Editing a minibinder against a DUF4489 protein

The starting design is an 83-residue minibinder that lays its first strand alongside a strand of its target, a DUF4489 domain-containing protein from Polycladospora coralii. All structures and binding outcomes here come from computer prediction, not from measurement.

Target sequence (possibly one domain of the protein): MKPIYKNTILSQQICGTTYEPLSQENLQKKDAPIRLAQVEIDTAGLSRIKTKIVYSNFISLSLGKDALIDLTFRLTKRKKTADNKSEMNTRLEHWNLISEASTIVIDDTITPFQLRFFDQSRVSNEKKIIYMIDLNRIITRNASYKIVNQSMTALITNEPQ

Starting design: NNINILGQQILIFIPLPLPSDDPDEPDISVVRADVFARLRVERKDGTIVDEDRSVEFEIRVPADASSEEVRAAVKARARELLQ

Backbone hydrogen bonds pair binder L6, Q8, I10, I12 and I14 with target S102, E100, I98, N96 and H94, respectively. The binder's intervening side chains at 9, 11 and 13 rest on a largely hydrophobic surface that includes target L97 and W95. A loop follows the strand, and the binder's first helix adds salt bridges to target D70 and E100. Each mutant is compared with the parent, meaning the best design so far.

Binder L11 packs against target L97 and F113, while P15 and L16 in the loop touch target E93 and L92. If L11K+P15A+L16I were made, would binding suffer?

Prediction: Yes, binding would suffer, so the starting design remains the parent. K11 keeps target L97 and hydrogen bonds to the backbone of target P112, but loses F113. A15 makes only glancing contact, and I16 gains a backbone bond to target L92. The new bonds may not repay the cost of a charge on a hydrophobic patch, though any of the three edits could be responsible.

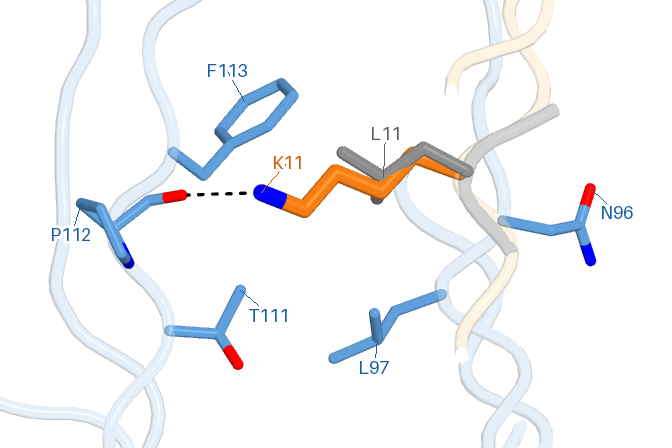
L11K near target L97, P112 and F113, with the old side chain in gray, the new one in orange and target residues in blue. Each close-up shows one of several predicted models, with close polar atoms joined by dashes; a bond that most other predictions lack is treated as absent in the text.

On the binder's helix, K75 forms a salt bridge with target E100. Is there any binding penalty from K75E?

Prediction: None, and no bonus either, so the edit is set aside. E75 puts a negative charge near target E100, while binder Q8 gains a hydrogen bond to that residue. Since even reversing the charge is tolerated, the original bridge probably contributes little.

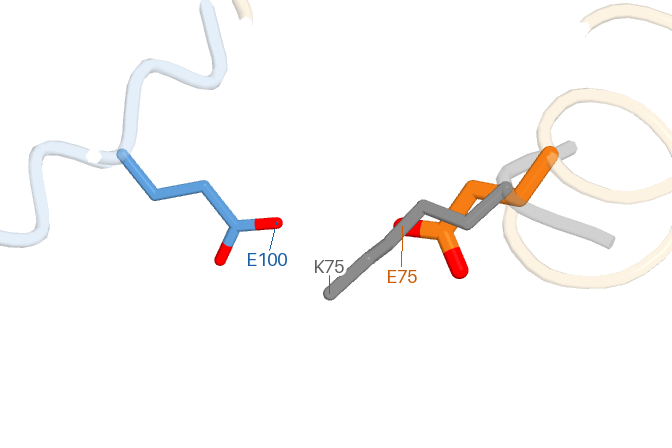
K75E beside target E100.

Binder Q9 lies against target L97 and hydrogen bonds to T111, I10 pairs with the backbone of target I98, and P15 touches target E93. Is Q9M+I10V+P15K a stronger binder than the parent?

Prediction: No, it is modelled as much weaker and is dropped. M9 shifts to target L61 and T109, and V10 loses the backbone bond to I98. Salt bridges appear from binder K15 to target E93 and from binder R79 to target E100, but apparently cannot make up for a disturbed strand pairing. Which edit disturbs it is unresolved.

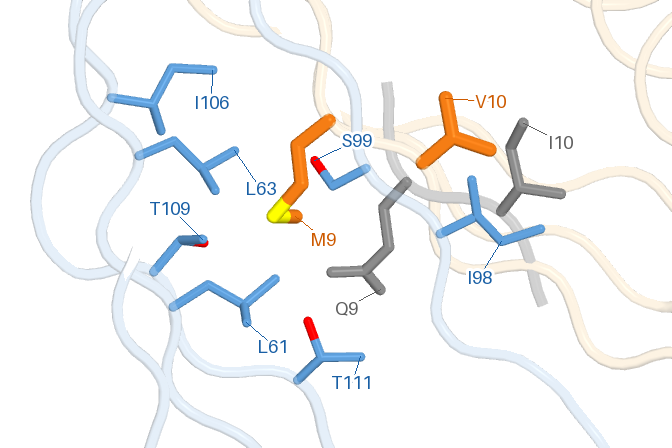
Q9M+I10V with target residues including L61, I98 and T109.

Along the strand, binder L6 bonds to target S102, I12 pairs with target N96, and F13 packs on target W95 and L115. What is L6K+I12L+F13K likely to do to binding?

Prediction: Likely diminish it greatly, so the parent stays. K6 touches target I104 but loses both bonds to S102. L12 keeps its pairing and reaches target I98, while K13 retains W95 but not L115. A loosened strand end and a lysine on a hydrophobic surface are both plausible causes.

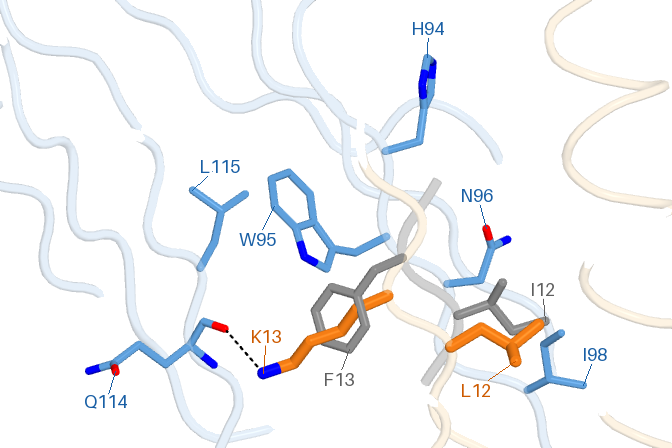
F13K+I12L with target residues including W95, N96, I98 and L115.

Binder I14 pairs with the backbone of target H94 and also packs against that residue. Is I14V a gain or a loss for binding?

Prediction: Seemingly a gain, and this mutant becomes the parent. V14 makes the same contacts, so they do not explain the improvement. Valine keeps the branched shape that favors a strand and, being one carbon smaller, may simply fit more comfortably.

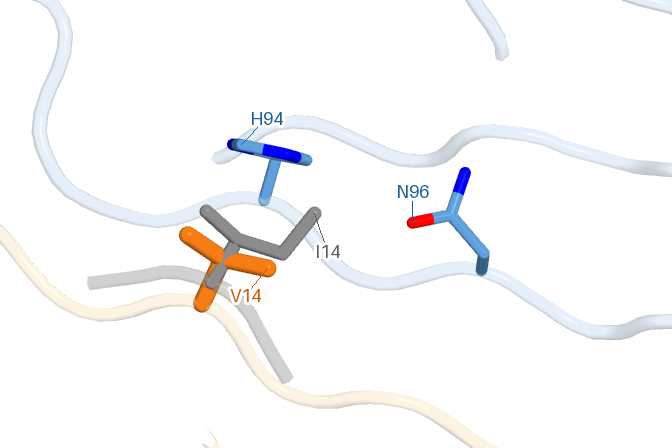
I14V beside target H94 and N96.

In the new parent, binder F13 packs against target F113. If F13H were made, would binding suffer?

Prediction: No, binding is expected to improve, and F13H is carried forward. H13 lies against target W95 and hydrogen bonds to target E93. Nearby, binder L16 gains a backbone bond to E93, and on the helix E68 forms a salt bridge with target R137. Histidine probably suits this border between aromatic and acidic residues because it offers both a flat ring and a hydrogen bond donor, which neither phenylalanine nor lysine combines.

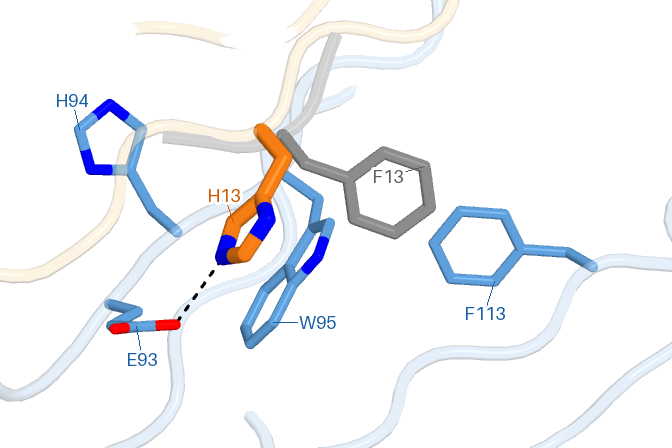
F13H among target E93, H94, W95 and F113.

Binder Q9 now rests on target L97 and T111. Would Q9F carry any binding penalty?

Prediction: None, but no bonus, and Q9 stays. F9 keeps both contacts and adds target L61, while binder Q8 loses its packing on target E100. The site seems to have room for a large hydrophobic ring without rewarding it.

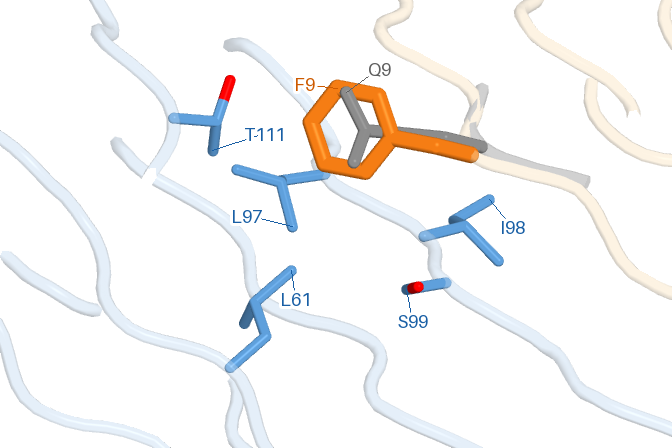
Q9F near target L61, L97 and T111.

Binder L16 packs on target L92, E93 and F117, and its backbone bonds to E93. Binder R71 bridges to target D70 and touches I98, though it lies near the positive R137, and binder K75 bridges to target E100. Does L16A+R71V+K75Y bind more strongly than the parent?

Prediction: No, it is computed to be about equivalent and is not kept. A16 gives up the packing but preserves the backbone bond. V71 still touches target I98, and Y75 packs on and hydrogen bonds to target E100. The two salt bridges and the leucine's bulk look dispensable, although losses and gains could be cancelling.

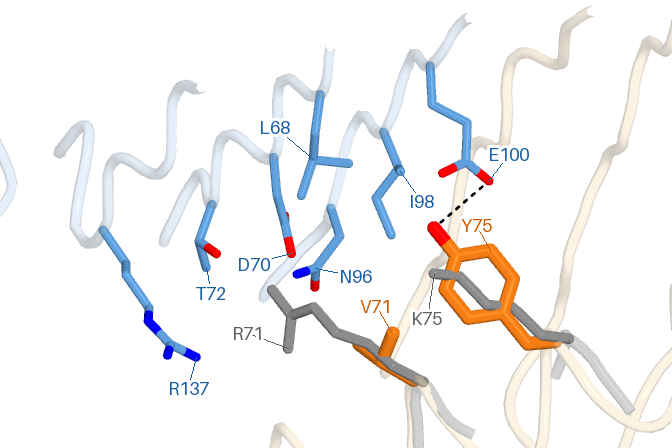
R71V+K75Y with target residues including D70, I98, E100 and R137.

The parent therefore still has L16 against target L92, E93 and F117. What is L16Q likely to do to binding?

Prediction: Likely reduce it sharply, so leucine stays. Q16 makes no lasting contact with the target, and binder H13 loses its packing on target W95. Lost bulk alone is an unlikely explanation, because the mutant containing alanine here held up. More probably, a polar amide sits poorly on this hydrophobic patch and pulls the loop away, backbone bond included.

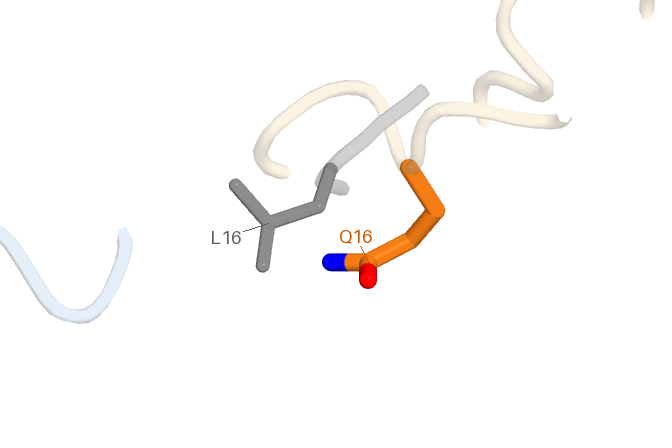
L16Q, with the old binder laid onto the new pose and no target residue close enough to be drawn.

Binder V14 packs against target H94 and pairs with its backbone. Would V14S count as a gain or a loss?

Prediction: Seemingly a large loss, and valine is retained. S14 forms hydrogen bonds to target E93 and H94, but the packing and the backbone-to-backbone pairing disappear. Binder H13 also loses its bond to target E93, and binder L16 leaves target L92. Serine favors strands less than valine or isoleucine does, and may unsettle this whole end of the interface.

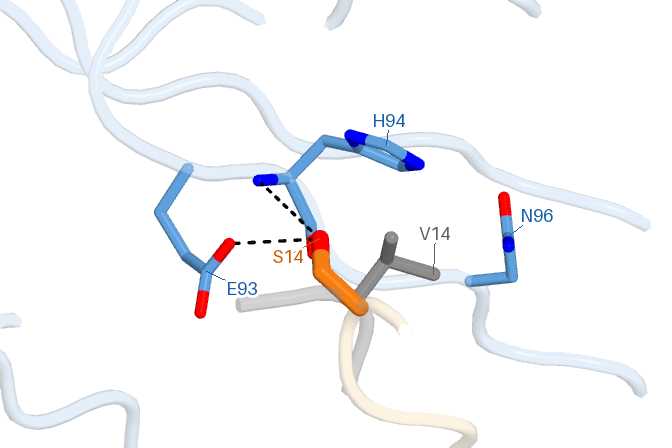
V14S near target E93, H94 and N96.

Binder Q8 pairs with and packs on target E100, Q9 rests on target L97 and T111, and S67 on the helix just grazes target R137. If Q8R+Q9L+S67D were made, would binding suffer?

Prediction: No, modelled binding improves, and all three edits enter the parent. R8 keeps the backbone pairing and adds a salt bridge to target E100. L9 packs on target L97 and S99, while D67 only brushes target H94 and R137. An opposite charge beside E100 and a hydrophobic side chain on L97 both make chemical sense, but no single edit can be given the credit.

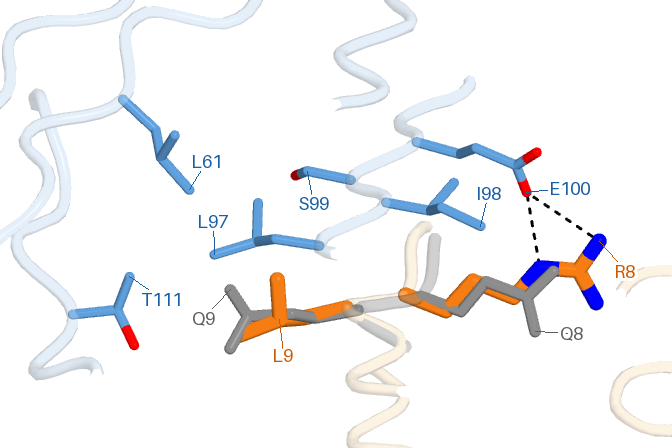
Q9L+Q8R with target residues including L97, S99 and E100.

Binder L9 and L11 now both touch target L97, with L9 also on S99, and binder E68 bridges to target R137. Is there a binding penalty from L9P+L11M+E68L?

Prediction: Yes, a heavy one, and the mutant is discarded. P9 touches target T111, M11 touches L97 and T111, and L68 has no stable contact. Binder L6 and R8 lose their backbone bonds to target S102 and E100. Proline lacks an amide hydrogen and distorts strands, making it the leading suspect, although the lost salt bridge could also matter.

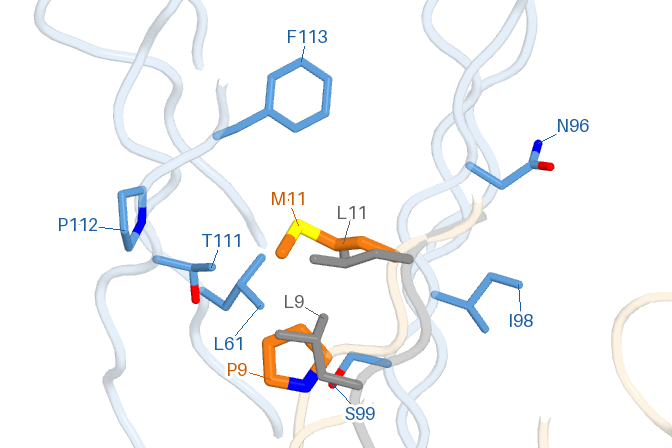
L9P+L11M with target residues including L61, S99, T111 and F113.

Binder R71 still bridges to target D70 and packs on I98, close to the like charge of target R137. Is R71H a stronger binder than the parent?

Prediction: No, it is expected to be equivalent, so arginine remains. H71 keeps only the contact with target I98, as valine did. Losing the attraction to D70 may be offset by removing the repulsion from R137.

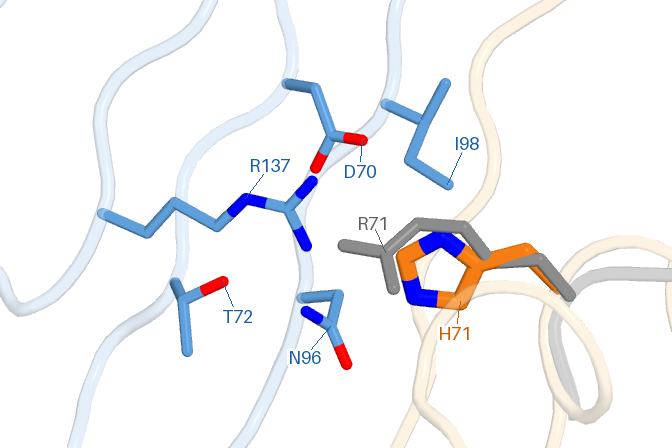
R71H near target D70, I98 and R137.

Binder I12 pairs with the backbone of target N96 and packs against it. What is I12F likely to do to binding?

Prediction: Likely nothing, and the parent is unchanged. F12 preserves both interactions and extends to target I98. The backbone pairing probably matters more here than the extra surface of the ring.

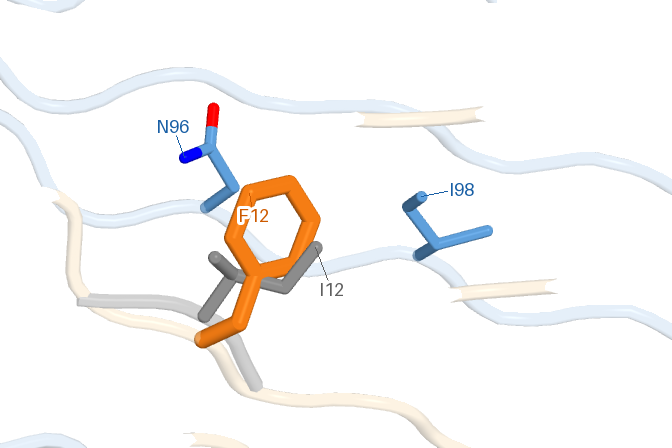
I12F beside target N96 and I98.

Binder G7, early in the strand, hardly contacts target E100 and A101. Is G7R a gain or a loss?

Prediction: Seemingly neither, and glycine stays. R7 packs on target A101 and D107 and forms a salt bridge with D107. A bridge at the edge of the interface may earn little, since both charges could interact with water instead.

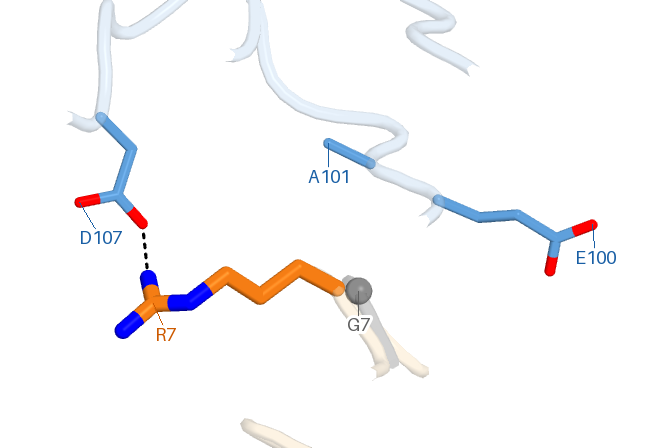
G7R near target E100, A101 and D107.

The best design overall is Q8R+Q9L+F13H+I14V+S67D. It is predicted to bind far better than the starting design, and its interface is modelled with confidence.

Final design: NNINILGRLILIHVPLPLPSDDPDEPDISVVRADVFARLRVERKDGTIVDEDRSVEFEIRVPADASDEEVRAAVKARARELLQ

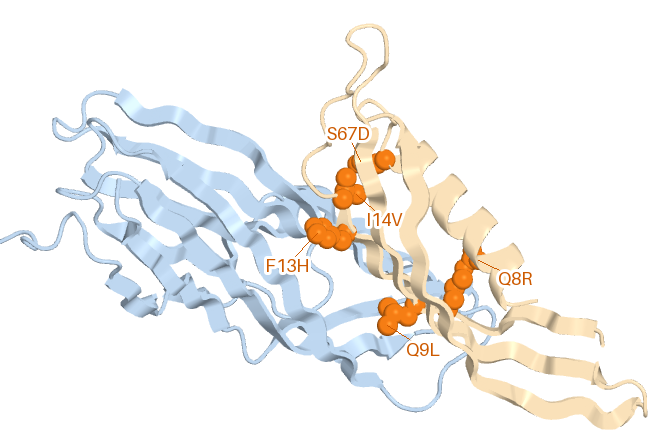
The whole final complex, with the target in pale blue, the binder in pale orange and the side chains that differ from the start as orange spheres.

What does this target want from a binder? The predictions favor, above all, an unbroken strand in which binder positions 6, 8, 10, 12 and 14 pair with the target from S102 to H94. Every mutant with a large predicted loss gives up one of these pairings or the loop's contact at 16.

The clearest side-chain preferences are a small, branched, hydrophobic valine at binder position 14, against target H94, and histidine at 13, between target W95 and E93. Position 16 appears to need a nonpolar residue that keeps the loop against the target. Arginine at 8, facing target E100, and leucine at 9, on target L97, are favored as part of a set with D67. Leucine remains at 11, where substitutions appear only in combinations predicted to be weaker.

Binder positions 7, 12, 71 and 75 tolerate change, and adding bulk or adjusting salt bridges there brings no predicted gain. The predictions argue against serine at 14 and glutamine at 16 and, less directly, against proline within the strand and lysine at 6, 11 or 13.